User: The target is a bacterial OmpA-like domain-containing protein.

Target sequence: MIHFDFDRAILRPGDVQVLDEKLPILRDNPQLRIRVAGNCDERGSDEYNLALGNRRAITAKQYLVAHGIDASRIEVVSYGKEKPIDPGHNEEAWAKDRNDQFENLSTNVVLR

Starting nanobody, numbered sequentially along the chain: QVQLVESGGGLVQAGGSLRLSCAASGFTSSNLFVWWYRQAPGKEREWVAAIDTVDGSTWYADSVKGRFTISRDNAKNTVYLQMNSLKPEDTAVYYCNVEELLSSGRVRDYWGQGTQVTVSA

Here is the predicted structure of the unmutated complex.
Amino acid sequence: MIHFDFDRAILRPGDVQVLDEKLPILRDNPQLRIRVAGNCDERGSDEYNLALGNRRAITAKQYLVAHGIDASRIEVVSYGKEKPIDPGHNEEAWAKDRNDQFENLSTNVVLR
Amino acid sequence: QVQLVESGGGLVQAGGSLRLSCAASGFTSSNLFVWWYRQAPGKEREWVAAIDTVDGSTWYADSVKGRFTISRDNAKNTVYLQMNSLKPEDTAVYYCNVEELLSSGRVRDYWGQGTQVTVSA
């Protein structure tokens, strides 16, 4: 899971490291497909956050593609503000809710 | 129904220019993210450039930075790849790929048939 600052879809240095750790797994398992689910905190309209969640997911996808992962292996979805990790109304909750989640779509893949 | 048509490929001498087009129709959403890829014979497909058609942000592979420019015409639902200072190693079939953000939050993925670019020495 990676996280974002308020109203941004820019990768932070610590989250770049998270993506870098995924690259050898993806390279070593060429049949592995993943989904990147983009999420937002509660602030703003549903429509605005749907687009922001999409941008967050695409930012992560673009990083992986720029590092040699075929785009067809990476599905994206945006949940906007519909799936908060923490439903609280404070910065601690909102920081958790601004994220991308990574799901394995390839249940039969043997990781190497 | 959704259709993607690439055009603008052809034969050009090294140092020359071409402009590729990706004309899109039949989408129900204006939230499109467009990728250009290329595949040379015997090689894996590689990413070239991308654009967010909503805010105009652009990204480029290192191998094409400074030579290629991606742009959009939202009124025509068309994305362009301007390719300048072409090299023989740019020879490939070029594909556009469109990701459509739906109101449900799902993203649909579409591929064109490709257009051939050949750069002679």

Reply: All structures and binding outcomes here are predictions from modeled target–nanobody complexes, not measurements.

User: With the starting nanobody as the reference, what does Trp59Tyr/Leu101Phe/Ser103Pro do?

Reply: Predicted affinity is about the same, so the reference stays. In CDR2, Tyr59 rests against target Gln62 just as tryptophan does. In CDR3, Leu101 meets target Leu50, Ala51 and Asn54, whereas Phe101 meets Asn54 and Ile58. Position 103 only grazes target Leu50 either way, and binder Trp35 gains contact with target Ile58. The packing shifts without an evident net benefit.

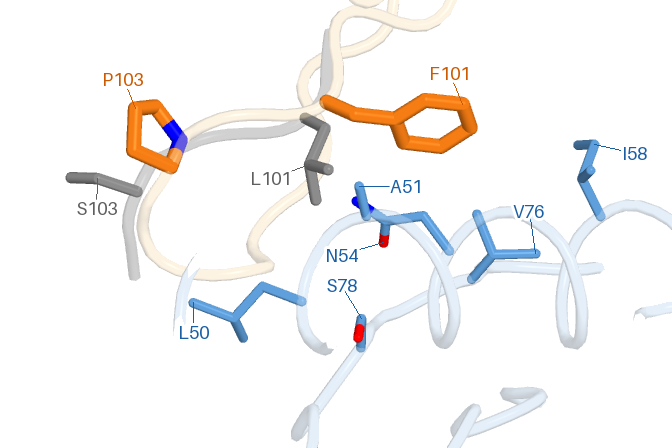
Leu101Phe and Ser103Pro, with old side chains gray, new ones orange, and target residues including Leu50, Asn54 and Ile58 blue. Throughout, dashed lines are the polar contacts of just the one model drawn; only those that persist from model to model count as bonds in the text.

User: What about Asp52Arg/Leu102Phe?

Reply: This pair is predicted to be severely damaging, and the variant has no reliable bound pose. Asp52 in CDR2 forms a salt bridge with target Arg55, while Leu102 merely brushes target Leu50. Placing one positive charge beside another is the likelier cause, though the changes are not separated.

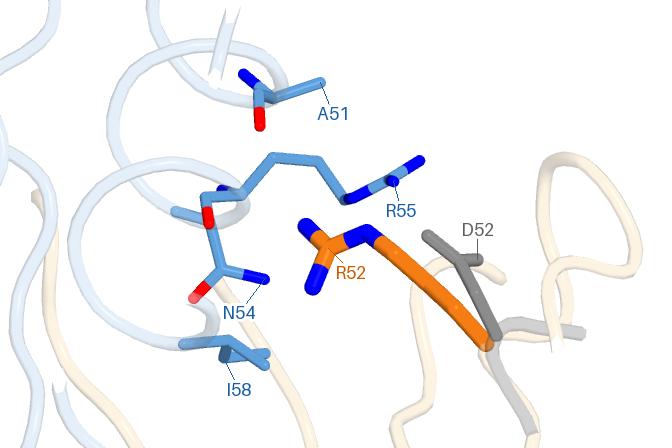
Asp52Arg overlaid on the reference pose, near target Asn54, Arg55 and Ile58.

User: How does Trp35Leu/Gly105Val fare?

Reply: Predicted affinity decreases sharply, with no convincing complex. The broad ring of Trp35 in CDR1 covers target Lys61, Gln62 and Val65, a surface leucine probably cannot span. Gly105 in CDR3 makes a backbone-to-backbone hydrogen bond with target Ser78, a close approach that a branched valine might obstruct. Either change could be responsible.

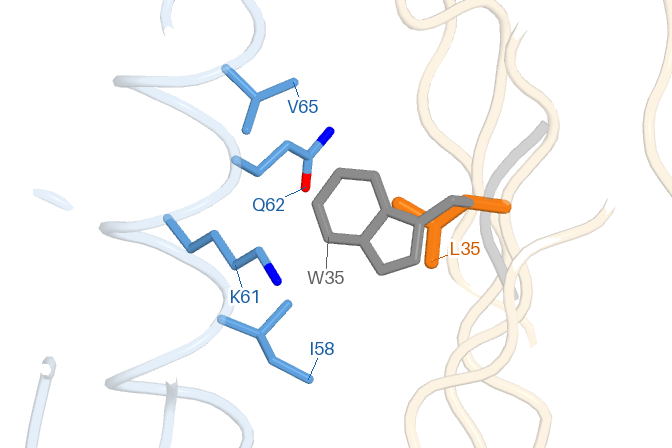
Trp35Leu overlaid on the reference pose, beside target Lys61, Gln62 and Val65.

User: And Leu32Ile?

Reply: It is predicted to be tolerated, with no advantage, and is not kept. Neither side chain at this CDR1 position touches the target consistently, which fits the neutral result.

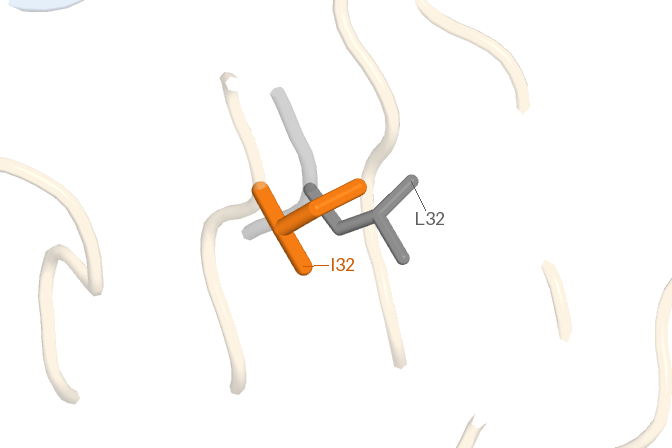
Leu32Ile, with no target residue close enough to be drawn.

User: What happens with Ser103Arg?

Reply: Predicted affinity is essentially unchanged, so serine stays. Both residues only skim target Leu50. Since the variant with proline is also neutral, this CDR3 side chain seems to matter little.

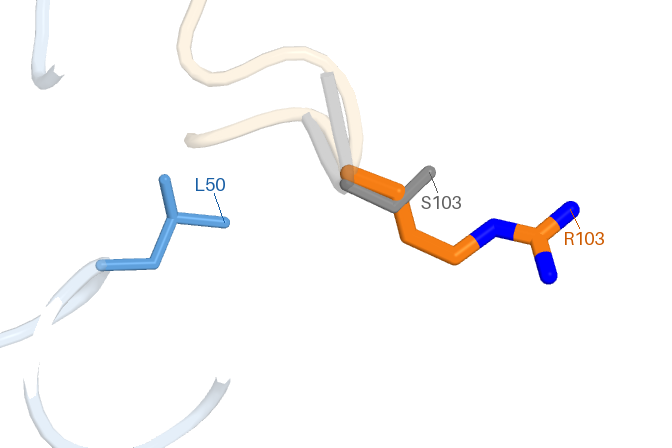
Ser103Arg beside target Leu50.

User: What does Asp55Tyr do?

Reply: It is expected to hurt badly. Binder Asp55 in CDR2 joins Asp52 in pairing with target Arg55, and with tyrosine there the nanobody cannot be placed with confidence. A bulky neutral ring cannot form that salt bridge, suggesting that this site favors a small acidic side chain.

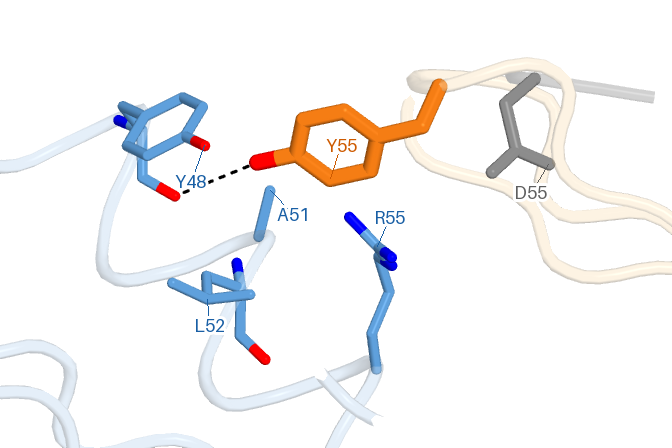
Asp55Tyr with target Tyr48, Ala51, Leu52 and Arg55.

User: How about Phe33Met/Ser104Tyr/Val107Thr?

Reply: Predicted affinity decreases greatly, and no dependable pose emerges. In the reference, Phe33 in CDR1 lies against target Ile58, Val107 in CDR3 lies against target Val76, and Ser104 lightly touches target Ser78. Losing the ring at 33 or adding polarity at 107 could weaken hydrophobic packing, and tyrosine might crowd the loop, but their shares are unknown.

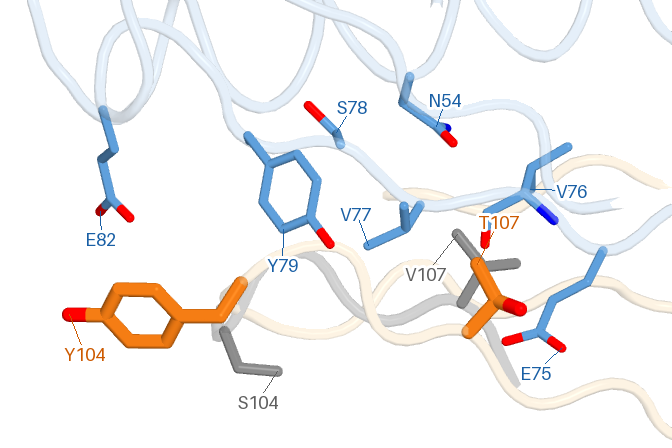
Val107Thr and Ser104Tyr overlaid on the reference pose, near target Val76, Ser78 and Tyr79.

User: What is the effect of Glu99Arg?

Reply: The change is predicted to be highly damaging. Glu99 in CDR3 forms a salt bridge with target Lys61, while the arginine variant finds no well-defined binding position. Reversing the charge probably turns attraction into repulsion.

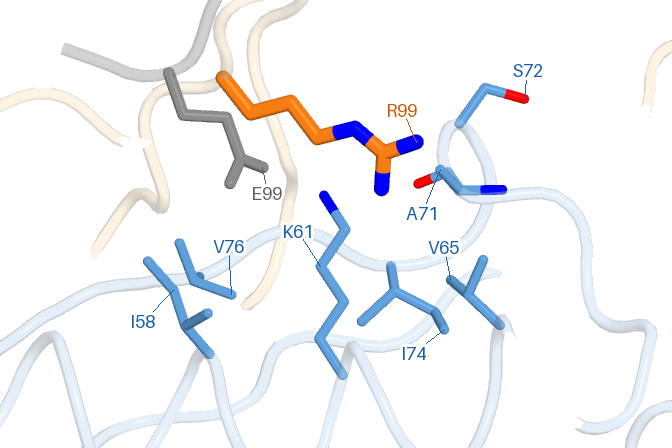
Glu99Arg overlaid on the reference pose, with target Ile58, Lys61 and Val76.

User: And Leu102Ile/Val107Leu?

Reply: Predicted affinity decreases. Position 102 loses its faint contact with target Leu50, while Leu107 keeps target Val76 and also reaches Ile58. That wider contact does not explain the decline, though the longer side chain may fit less comfortably.

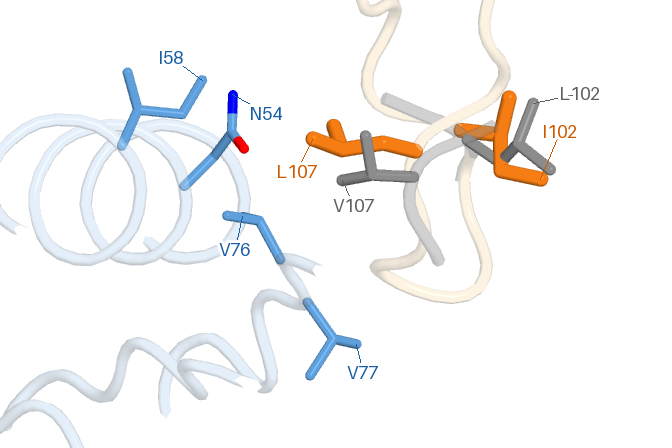
Val107Leu and Leu102Ile with target Asn54, Ile58 and Val76.

User: What comes of Asp55Tyr/Leu101Trp?

Reply: This variant is expected to hurt greatly, so the starting nanobody remains the reference. It removes the Asp55 salt bridge to target Arg55 and enlarges the residue facing target Leu50, Ala51 and Asn54, leaving no trustworthy pose. Asp55Tyr is already very damaging alone, so little can be concluded about Trp101.

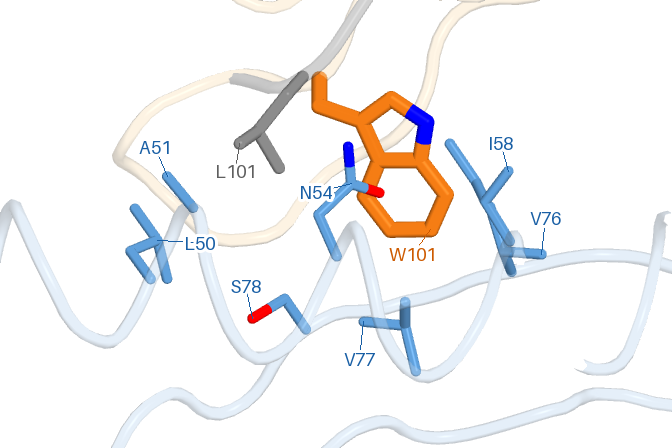
Leu101Trp overlaid on the reference pose, near target Leu50, Ala51 and Asn54.

User: How does Trp59Tyr/Asn97Ile/Leu101Phe fare?

Reply: Predicted affinity increases, and this variant becomes the reference. Tyr59 preserves the contact with target Gln62, and Phe101 trades target Leu50 and Ala51 for hydrophobic Ile58 while keeping Asn54. In the framework, Tyr37 gains a hydrogen bond to the backbone of target Ala71, and Arg45 gains one to target Ser72.

The same changes at 59 and 101 are neutral alongside Ser103Pro, so the difference lies in adding Ile97, retaining Ser103, or both. Position 97 in CDR3 has no lasting target contact before or after, so any effect it has is presumably indirect.

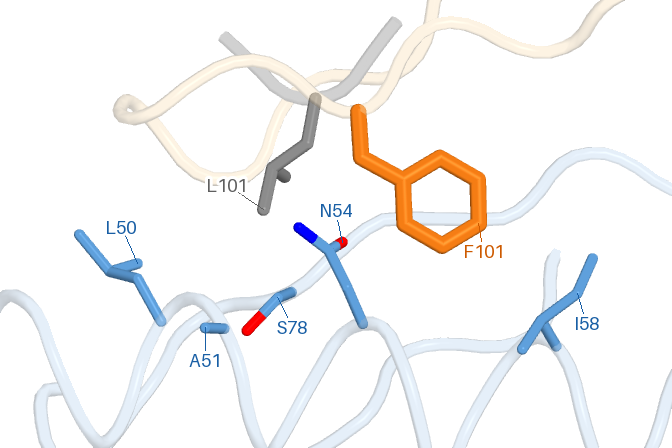
Leu101Phe with target Leu50, Ala51, Asn54 and Ile58.

User: What does Gly105Pro do to this reference?

Reply: It is predicted to be very damaging, and the binding arrangement becomes uncertain. Proline restricts the backbone and lacks an amide hydrogen, either of which could disrupt the backbone hydrogen bond to target Ser78. Along with the earlier valine variant, this suggests the loop needs glycine's small size or flexibility.

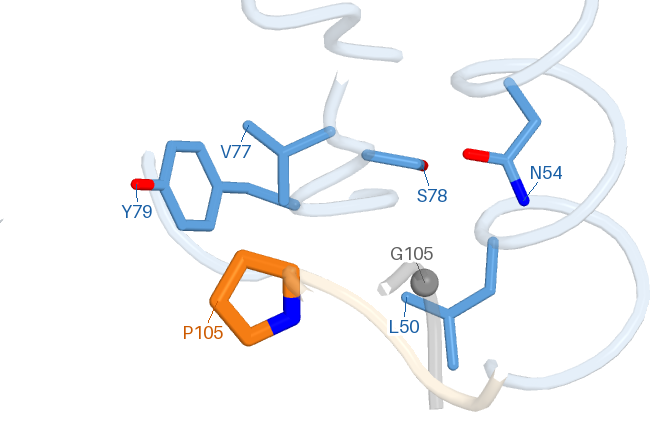
Gly105Pro overlaid on the reference pose, beside target Val77, Ser78 and Tyr79.

User: What about Glu99Asp/Asp109Ser?

Reply: The pair is expected to help, and both changes enter the reference. Asp99 keeps the salt bridge to target Lys61 with a shorter side chain, consistent with negative charge being what matters there. Position 109 in CDR3 makes no persistent contact in either form, but framework Trp111 now settles against target Ser72. The loop may sit more favorably, though neither change can be credited alone.

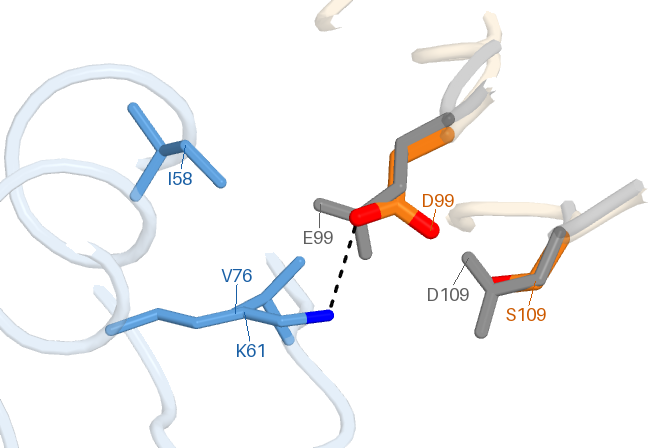
Glu99Asp and Asp109Ser with target Ile58, Lys61 and Val76.

User: And Phe33Tyr?

Reply: It is predicted to be advantageous and is carried forward. In the reference, Phe33 touches target Ile58 and Gln62. Tyrosine keeps the ring against Ile58 and forms a hydrogen bond to Gln62. Its hydroxyl probably accounts for the gain, suiting a spot where hydrophobic and polar residues adjoin.

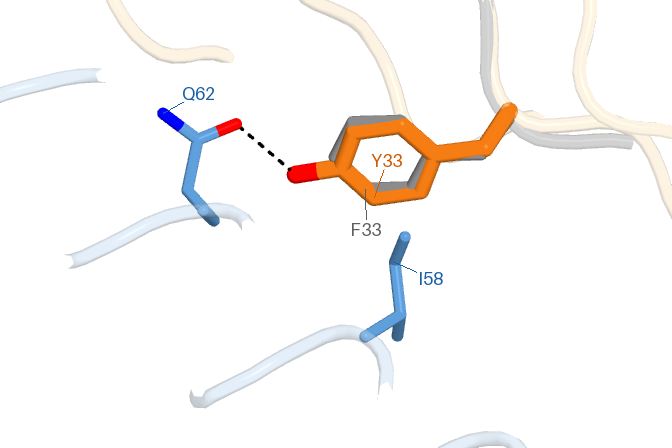
Phe33Tyr beside target Ile58 and Gln62.

User: What happens with Tyr33Ser/Val107Pro?

Reply: Predicted affinity decreases steeply, with no credible pose. Serine is probably too short to replace tyrosine against target Ile58 and Gln62, and proline may distort CDR3 where valine meets target Val76. Both could contribute.

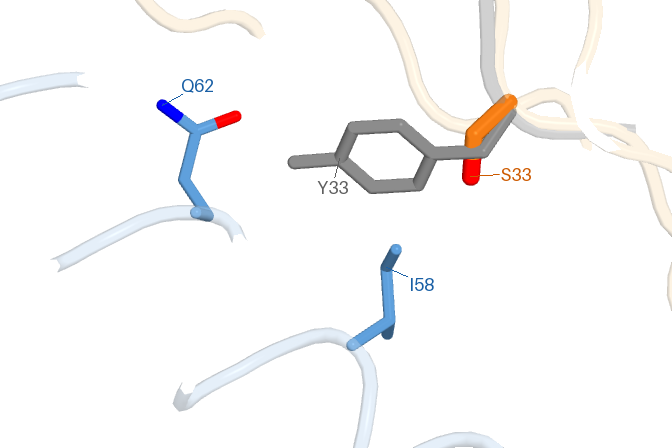
Tyr33Ser overlaid on the reference pose, with target Ile58 and Gln62.

User: How about Asp55Thr/Tyr59Asp/Val107His?

Reply: Together they are expected to hurt severely, and the complex cannot be modeled reliably. Threonine removes a charge paired with target Arg55, aspartate removes the ring against target Gln62, and histidine puts a larger, more polar group where valine meets target Val76. Any of these could drive the loss.

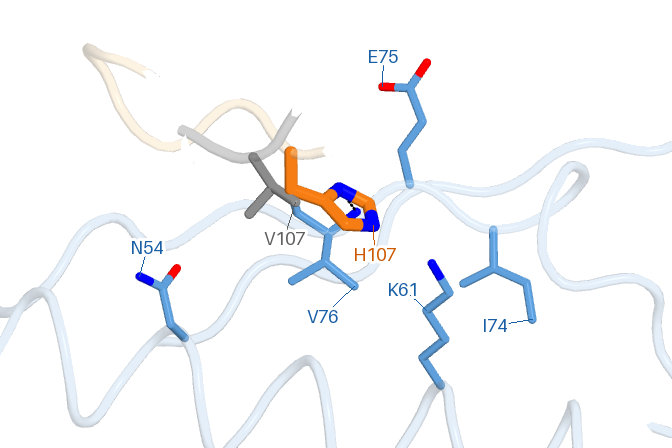
Val107His with target Asn54, Lys61 and Val76.

User: What does Val107Leu do alone?

Reply: Predicted affinity decreases by a wide margin. Leucine still touches target Val76, and framework Trp47 even gains contact with target Gln62, so the contacts do not explain the drop. Both variants containing Leu107 lose ground, suggesting that valine's compact, beta-branched shape matters beside this target strand.

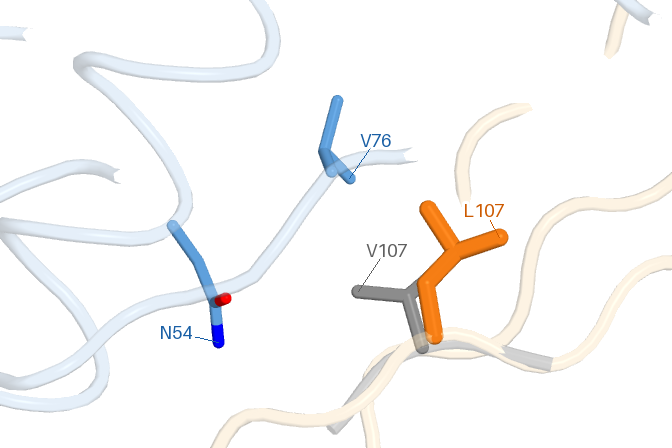
Val107Leu beside target Asn54 and Val76.

User: And Tyr33Met?

Reply: The change is predicted to be strongly damaging and is not kept. Tyrosine's packing against target Ile58 and hydrogen bond to Gln62 give way to an unresolved pose. Methionine is hydrophobic but flexible, and since phenylalanine also supports a modeled complex, a flat aromatic ring appears important here.

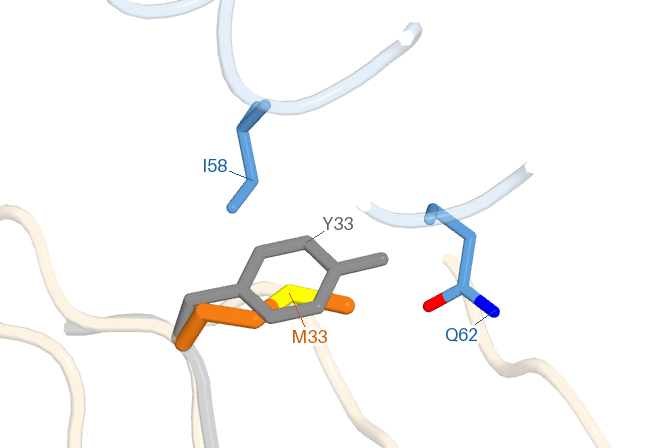
Tyr33Met overlaid on the reference pose, near target Ile58 and Gln62.

User: Which design is best overall?

Reply: It is the one carrying Phe33Tyr/Trp59Tyr/Asn97Ile/Glu99Asp/Leu101Phe/Asp109Ser. Its predicted affinity is far above that of the starting nanobody, and its interface is modeled with confidence.

Final sequence: QVQLVESGGGLVQAGGSLRLSCAASGFTSSNLYVWWYRQAPGKEREWVAAIDTVDGSTYYADSVKGRFTISRDNAKNTVYLQMNSLKPEDTAVYYCIVDEFLSSGRVRSYWGQGTQVTVSA

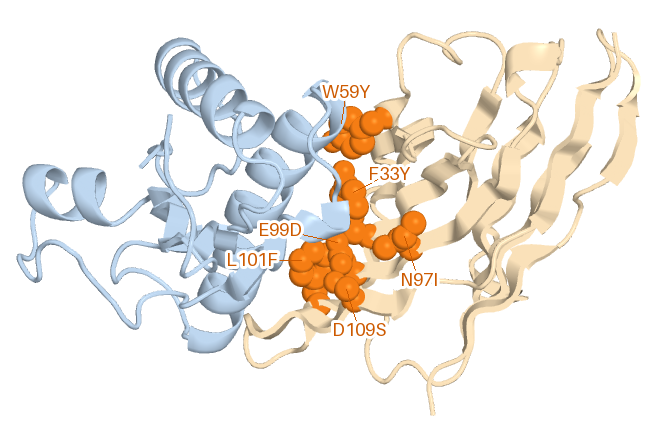
The whole final complex, with the target pale blue, the nanobody pale orange, and side chains that differ from the start as orange spheres.

User: What does this target want from a binder?

Reply: The predictions favor acidic side chains facing the target's positive helical residues: binder Asp52 and Asp55 at Arg55, and Asp99 at Lys61. They also favor aromatic rings over that helical surface, with binder Tyr33 on Ile58 and hydrogen-bonded to Gln62, Trp35 across Lys61, Gln62 and Val65, Tyr59 on Gln62, and Phe101 on Asn54 and Ile58, reaching to Val76.

Along the target strand, they favor binder Gly105 for the backbone bond to Ser78 and compact Val107 against Val76. The framework also takes part, although no variant tests it: binder Tyr37, Arg45, Trp47 and Trp111 engage the target between Val65 and Ser72, with Arg45 forming a salt bridge to target Asp70.

The predictions argue against removing or reversing the interface's negative charges, losing the ring at binder position 33 and possibly 35, or replacing Gly105 or Val107, even with something as similar as leucine is to valine.